Substitutions in a helical minibinder against an anti-sigma factor antagonist

The target is an anti-sigma factor antagonist, or possibly one domain of it, from the PVC group of bacteria.

Target sequence: MELNCTRKDNVGIVALHGALTAATVDAFREQLRSWQEAESDVLNYVVDMGDVDFMDSAGLGALIATLKRITERGGDLKIAGLQKKPRMVFEITRAYKVFEIYDSVDEAVRSYSD

The site is mostly helical. One target helix presents Ser57, Ala58, Leu60, Gly61, Ala62, Ile64, Ala65 and Leu67, followed by Lys68, Arg69 and Glu72. Arg29 and Arg33 lie to one side, and the stretch from Ile92 to Val98, including Arg94 and Lys97, to the other. The binder has 91 residues and three helices.

Starting binder sequence: SDEEEEDEEEDEELFAELKRMMKSGIKKIKKAFKRYKEEGDEDTEEAFESTVIRAFEQVMEMVENNDLTEEEKELVSEFFDELFEIIFEFQ

Backbone model:
Amino acid sequence: MELNCTRKDNVGIVALHGALTAATVDAFREQLRSWQEAESDVLNYVVDMGDVDFMDSAGLGALIATLKRITERGGDLKIAGLQKKPRMVFEITRAYKVFEIYDSVDEAVRSYSD
Amino acid sequence: SDEEEEDEEEDEELFAELKRMMKSGIKKIKKAFKRYKEEGDEDTEEAFESTVIRAFEQVMEMVENNDLTEEEKELVSEFFDELFEIIFEFQ
Repeated sequence: MELNCTRKDNVGIVALHGALTAATVDAFREQLRSWQEAESDVLNYVVDMGDVDFMDSAGLGALIATLKRITERGGDLKIAGLQKKPRMVFEITRAYKVFEIYDSVDEAVRSYSD
Repeated sequence: SDEEEEDEEEDEELFAELKRMMKSGIKKIKKAFKRYKEEGDEDTEEAFESTVIRAFEQVMEMVENNDLTEEEKELVSEFFDELFEIIFEFQ
């Protein structure tokens, strides 16, 4: 799992590369935490899953925990680019009720601006 | 209809185990989140995430290891609905 984090229009864009699973959630958390500490004024996030072709329930759990931590600080986390297999996990768990999901990063970033 | 007596008893045992797992998971998540809110350090953050992950993994493992009926799949979905409500709507 590799994260590429960037800042666009005061939104943190977290691009994931590889699978988001029990084997990779620690790397996800550590890399995101490090970036968040360096960019501590960023409240709103987009997780770009366009290059994630597989996710398990541990990956979803990590996303949920991340969303909770961010919303406690007054921010939000939106999802972009879900592929078929990760989307099925969101559907089975009904996680689409707590995440806003967009087809593209640009749409998700724009949603923060109304 | 179907062979409901056997299925009903198996469903009741699965439901009881699922409910026990839900109660335990929810309690652990609330406790871990409370500690994270109070301390906010890397260790409590990791503990909170791990507790959420374990709760999700335990439920999905039952889904994968059992031949669930459509009704049982609906109960799993309702568990996640309730879990999300607790995590995000009730502090």

Every structure and outcome here is a prediction, and no binding has been measured. Each design is made from, and compared with, the best so far, called the parent. Substitutions are always in the binder.

1. Glu49→Asp, in helix 2, far outperforms the starting design in silico. Glu49 forms a salt bridge with target Arg29 and lies against Ala62 and Ala65. Asp49 keeps Arg29 and Ala65 and adds a bridge to Arg69, although binder Glu46 loses its own to Arg29. The shorter side chain probably places its charge better between the arginines. This design becomes the parent.

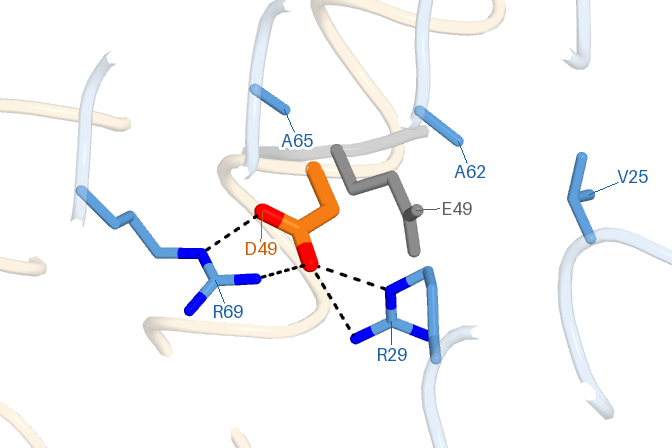
Glu49→Asp with target Arg29, Ala62, Ala65 and Arg69; close-ups show the old side chain in gray, the new one in orange and target residues in blue. Throughout, dashed lines are the polar contacts of just the one model drawn; the discussion ignores those that don't recur across predictions.

2. Met21→Val/Phe56→His/Ser77→Gly scores far below the parent. Position 21, in helix 1, has no lasting contact with the target either way. His56, in helix 2, meets target Ser57, Leu60, Gly61 and Ile64 as phenylalanine does, but is more polar. In helix 3, Gly77 only grazes the target Arg94 that serine rests against. Any of these changes could contribute, and none is kept.

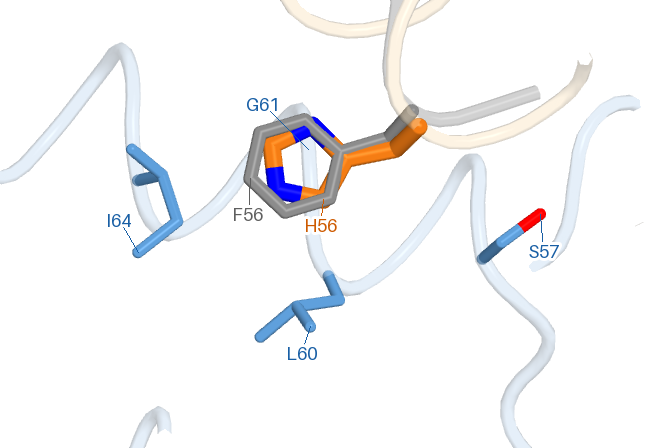
Phe56→His with target Ser57, Leu60, Gly61 and Ile64.

3. Glu45→Asp/Val52→Ile/Glu78→Lys is much less likely to bind, by the model. In helix 2, Asp45 loses glutamate's salt bridges to target Arg33 and Arg69, and Ile52 hardly reaches the Gly61, Ile64 and Ala65 patch that valine covers. Position 78 has little contact before or after. Helix 1 also loses packing on target Arg69 and Glu72, suggesting a broadly loosened fit. The parent stands.

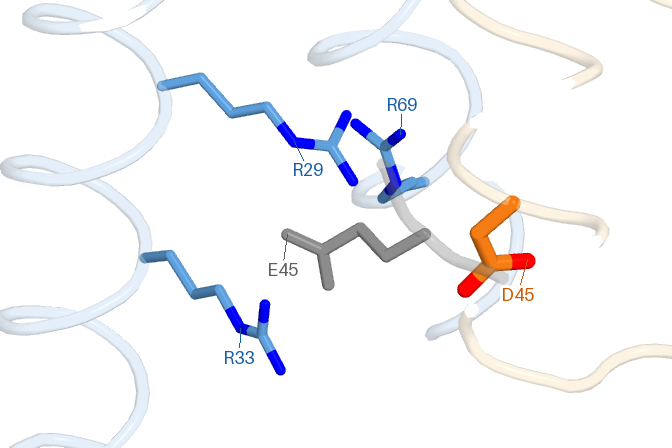
Glu45→Asp with target Arg29, Arg33 and Arg69.

4. Phe56→His alone underperforms the parent by a wide margin in silico and is discarded. Histidine retains target Ser57, Leu60 and Gly61 but loses Ile64. In this parent, a smaller, more polar ring seems a poor match for that largely nonpolar surface, which could also account for design 2.

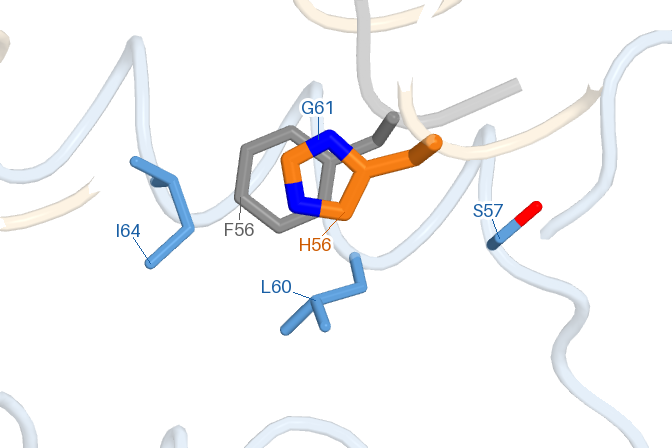
Phe56→His with target Ser57, Leu60, Gly61 and Ile64.

5. Lys37→Pro/Phe80→Leu/Phe84→Ile scores far below the parent, and the model cannot place it reliably on the target. In the parent, Lys37 pairs with target Glu72, Phe80 rests on Thr93, and Phe84 covers Ile64, Thr93, Arg94, Ala95 and Val98. Proline may disrupt helix 1, and the smaller side chains may leave gaps under helix 3. The effects cannot be separated, and all are dropped.

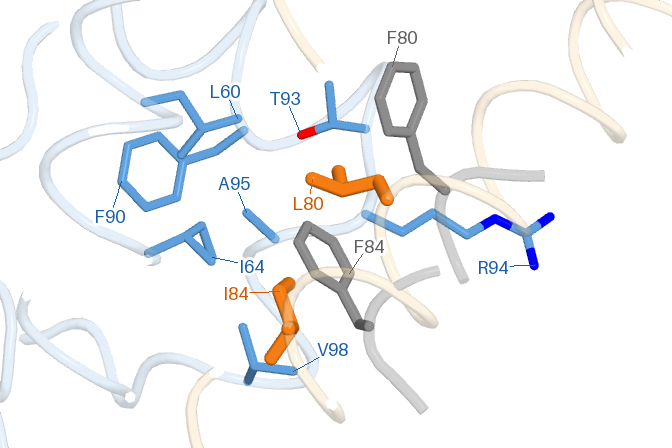
Phe84→Ile and Phe80→Leu, laid onto the parent's pose, with target Leu60, Ile64, Thr93, Ala95 and Val98.

6. With Phe33→Lys, in helix 1, the binder is less likely to bind, by the model. The ring lies against target Lys68 and Glu72, whereas lysine finds no stable partner. New polar contacts elsewhere, including binder Glu42 with target Arg69, apparently do not make up for the lost packing. Phe33 stays.

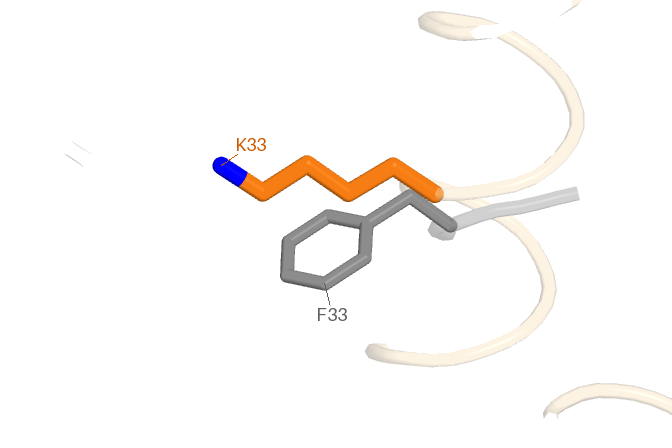
Phe33→Lys, with the old binder laid onto the new pose and no target residue near enough to draw.

7. Phe56→His/Ser77→Gly/Phe84→Tyr outperforms the parent in silico. Tyr84 keeps the ring contacts with target Ile64, Ala95 and Val98 and adds a hydrogen bond to the Thr93 backbone. Gly77 makes a backbone hydrogen bond with target Arg94, and His56 retains all of phenylalanine's partners, including Ile64. Since the first two substitutions also appear in design 2, tyrosine is the likeliest source of the gain, though it is not tested alone. All three carry forward.

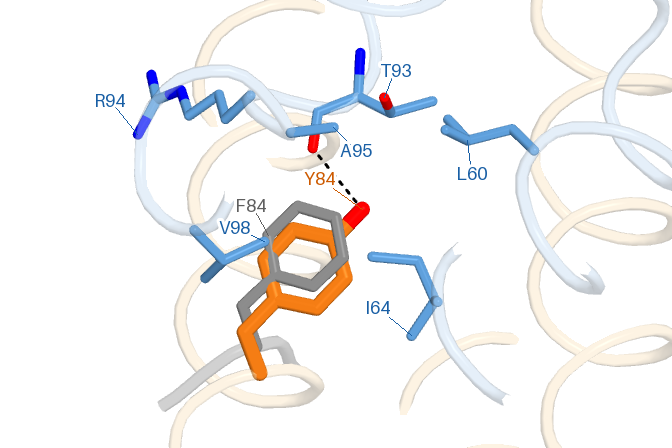
Phe84→Tyr with target Ile64, Thr93, Arg94, Ala95 and Val98.

8. Glu57→Met, in helix 2, scores above the parent and is adopted. Both side chains lie against target Ala58, so the contacts alone do not explain the gain. A nonpolar residue plausibly suits alanine's methyl group better than a charged one. Elsewhere, binder Lys37 pairs with target Glu72, while the hydrogen bonds from binder Tyr36 and Tyr84 drop out.

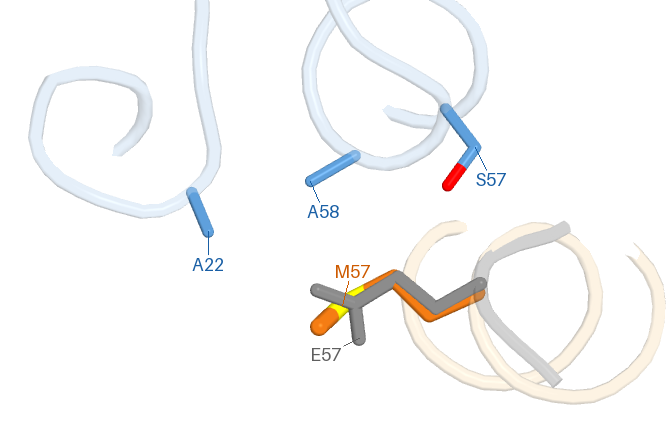
Glu57→Met with target Ala22, Ser57 and Ala58.

9. Phe88→Tyr, late in helix 3, leaves the design much less likely to bind, by the model. Phenylalanine nestles among target Ile64, Leu67, Lys68 and Val98. Tyrosine keeps only Val98, hydrogen bonding to its backbone. The hydroxyl appears to draw the ring out of its hydrophobic seat, so the change that may help at 84 does not transfer here. Phe88 is retained.

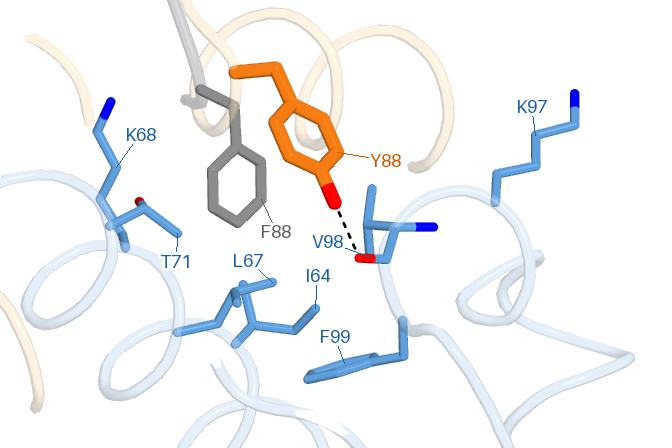
Phe88→Tyr with target Ile64, Leu67, Lys68 and Val98.

10. Glu42→Trp/Glu46→Trp/Ile87→Glu falls far below the parent in score and is set aside. The tryptophans, in helix 2, lie against target Arg33 and Arg29 as the glutamates do, but remove negative charge facing a basic patch. Glu87 keeps the backbone hydrogen bond to target Lys68 and loses isoleucine's packing there. Lost charge, added bulk and lost packing are all possible causes.

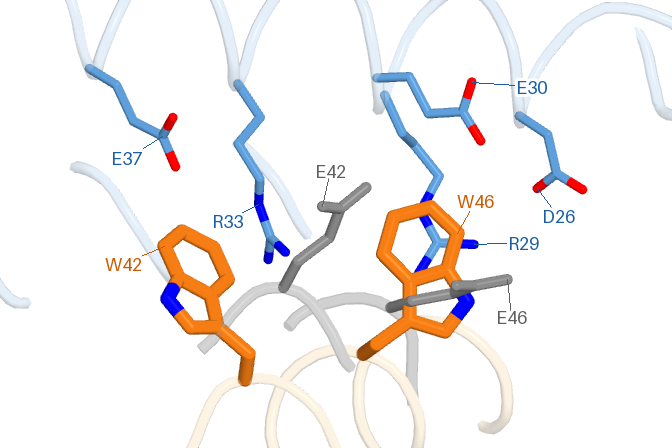
Glu46→Trp and Glu42→Trp with target Asp26, Arg29, Glu30, Arg33 and Glu37.

11. Gly25→Ala/Glu45→Ala/Val52→Ile is more likely to bind than the parent, by the model, and replaces it. Ala25 has no lasting target contact but may steady helix 1. Ala45 gives up the salt bridges to target Arg33 and Arg69, while binder Glu42 picks up Arg69. Ile52 now covers target Gly61, Ile64 and Ala65, as valine does. No substitution can take sole credit, but Glu45 is evidently dispensable here, and isoleucine can fit despite design 3.

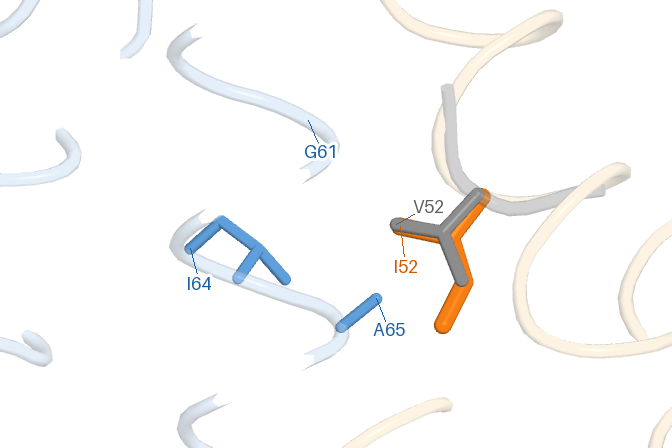
Val52→Ile with target Gly61, Ile64 and Ala65.

12. Tyr36→Ala/Ile52→His/Asp81→Tyr underperforms heavily in silico, with no trustworthy binding geometry. It removes Tyr36, which hydrogen bonds to target Glu72, and Asp81, which forms salt bridges with target Arg94 and Lys97. It also puts a polar ring where isoleucine meets the nonpolar center of the site. Each is a plausible liability, and the parent is unchanged.

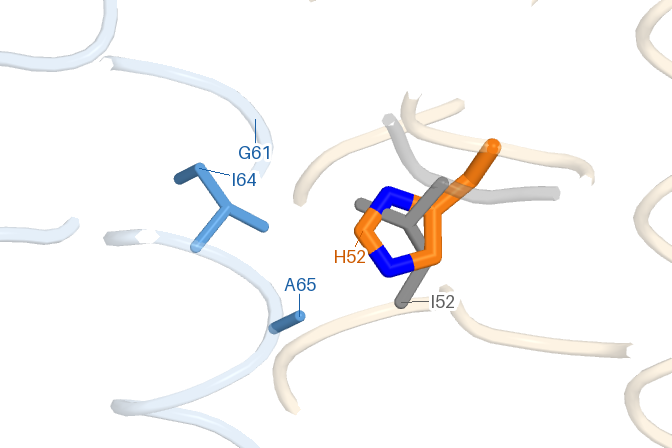
Ile52→His, laid onto the parent's pose, with target Gly61, Ile64 and Ala65.

13. Glu42→Trp/Glu46→Gln/Phe48→Glu scores below the parent and is not kept. Trp42 trades a salt bridge with target Arg69 for packing on Arg33. Gln46 has only a hydrogen bond to Arg29, where glutamate pairs with Arg29, Arg33 and Arg69. Glu48 still lies against target Lys68 and gains bridges to it and Arg69, but sits near the like charge of Glu72. The relocated charge seems not to repay what is lost.

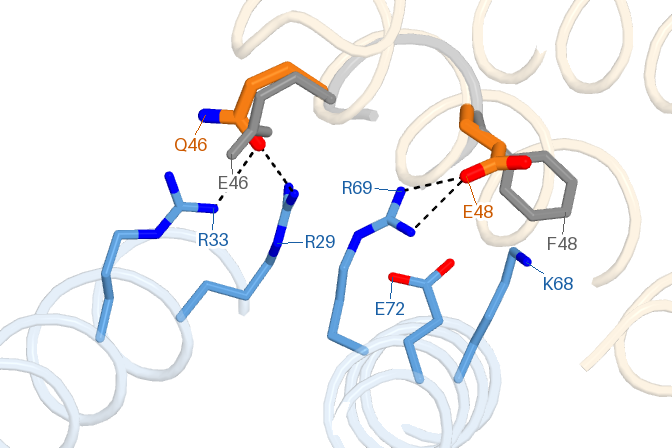
Phe48→Glu and Glu46→Gln with target Arg29, Arg33, Lys68, Arg69 and Glu72.

14. Asp49→Trp makes the design far less likely to bind, by the model, which finds no dependable placement for it. Aspartate bridges target Arg29 and Arg69 while resting on Ala65. Tryptophan has no charge to offer and is probably too large for the space. Asp49 remains.

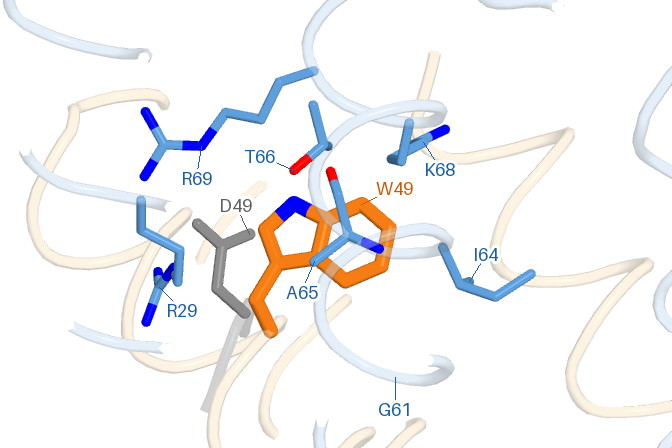
Asp49→Trp, laid onto the parent's pose, with target Arg29, Ala65, Lys68 and Arg69.

15. Ile52→Phe/Met57→Asp/Tyr84→Thr greatly underperforms the parent in silico, and its position on the target is uncertain. Phenylalanine may crowd target Gly61, Ile64 and Ala65, and aspartate returns a charge to the spot facing Ala58. Threonine is probably too short to replace tyrosine against target Ile64, Ala95 and Val98. Their shares of the loss are unknown, and none is carried on.

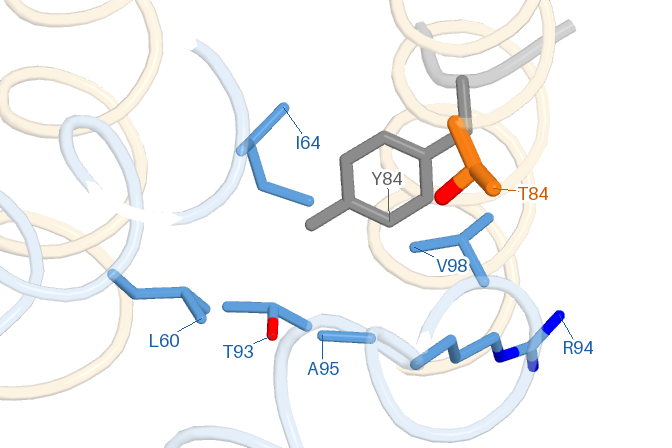
Tyr84→Thr, laid onto the parent's pose, with target Ile64, Thr93, Ala95 and Val98.

16. Asp49→Lys scores far below the parent, again without a reliable complex, and is dropped. A positive charge replaces the acid between target Arg29 and Arg69, probably turning attraction into repulsion. Taken with the glutamate and tryptophan results, this points to a position that favors a short, negative side chain.

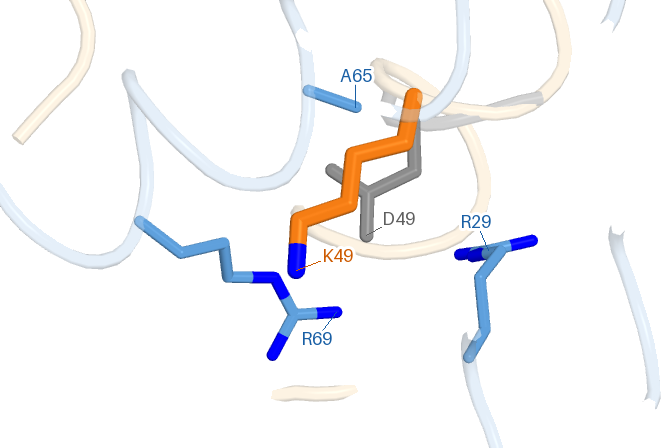
Asp49→Lys, laid onto the parent's pose, with target Arg29, Ala65 and Arg69.

17. Phe88→Ser is far less likely to bind than the parent, by the model. Serine holds none of the ring's contacts with target Ile64, Leu67, Lys68 and Val98, and neighboring binder Glu89 loses its salt bridge to Lys68. With tyrosine also scoring poorly, the pocket seems to need a large, wholly nonpolar side chain. Phe88 stays.

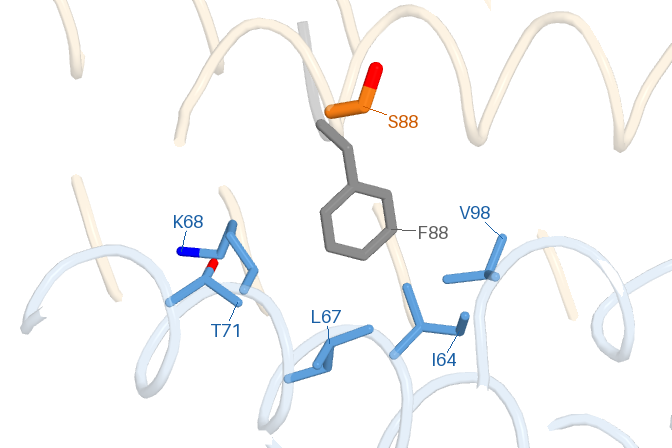
Phe88→Ser with target Ile64, Leu67, Lys68, Thr71 and Val98.

18. Phe90→His, in the binder's tail, scores about level with the parent. Histidine loses the packing on target Val98, and binder Gly77 loses its hydrogen bond to target Arg94. These contacts apparently matter little here, but with no gain the parent is kept.

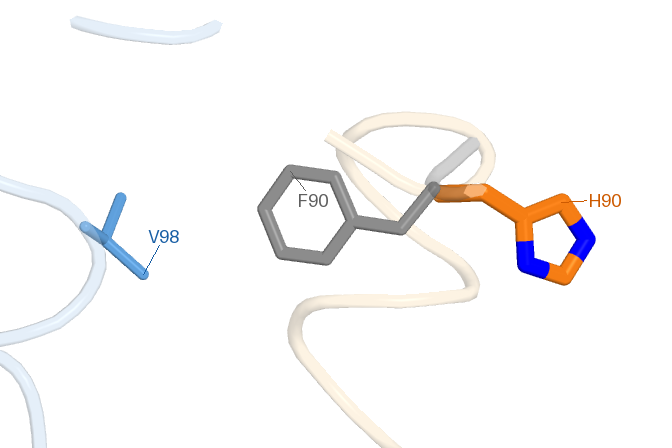
Phe90→His with target Val98.

The best overall is design 11, which far outperforms the start in silico and has a confidently predicted interface. It carries Gly25→Ala/Glu45→Ala/Glu49→Asp/Val52→Ile/Phe56→His/Glu57→Met/Ser77→Gly/Phe84→Tyr.

Final binder sequence: SDEEEEDEEEDEELFAELKRMMKSAIKKIKKAFKRYKEEGDEDTAEAFDSTIIRAHMQVMEMVENNDLTEEEKELVGEFFDELYEIIFEFQ

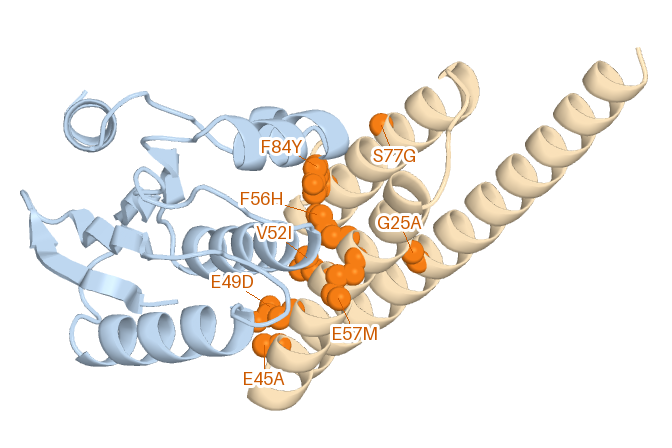
The final complex, with the target in pale blue, the binder in pale orange and side chains that differ from the start as orange spheres.

The predictions favor a binder that covers this target's nonpolar center and meets its basic edges with acids. The clearest preferences are aspartate at binder position 49, between target Arg29 and Arg69, and phenylalanine at 88, among target Ile64, Leu67, Lys68 and Val98. They also favor phenylalanine over lysine at 33, against target Lys68, and methionine over glutamate at 57, against target Ala58.

Evidence from combined substitutions is less direct. It supports tyrosine at 84, where a ring can pack and reach the target's Thr93 backbone, and valine or isoleucine at 52, over target Gly61 and Ala65. It is also consistent with keeping acids at 42, 46 and 81, facing the target's arginines. Positions 45 and 90 appear more tolerant.

The model disfavors bulk or positive charge at 49, a hydroxyl or a small residue at 88, and probably rings at 52 and smaller side chains at 84. Histidine at 56 deserves caution: it is present in the best design, but scores far below phenylalanine when it is the only change.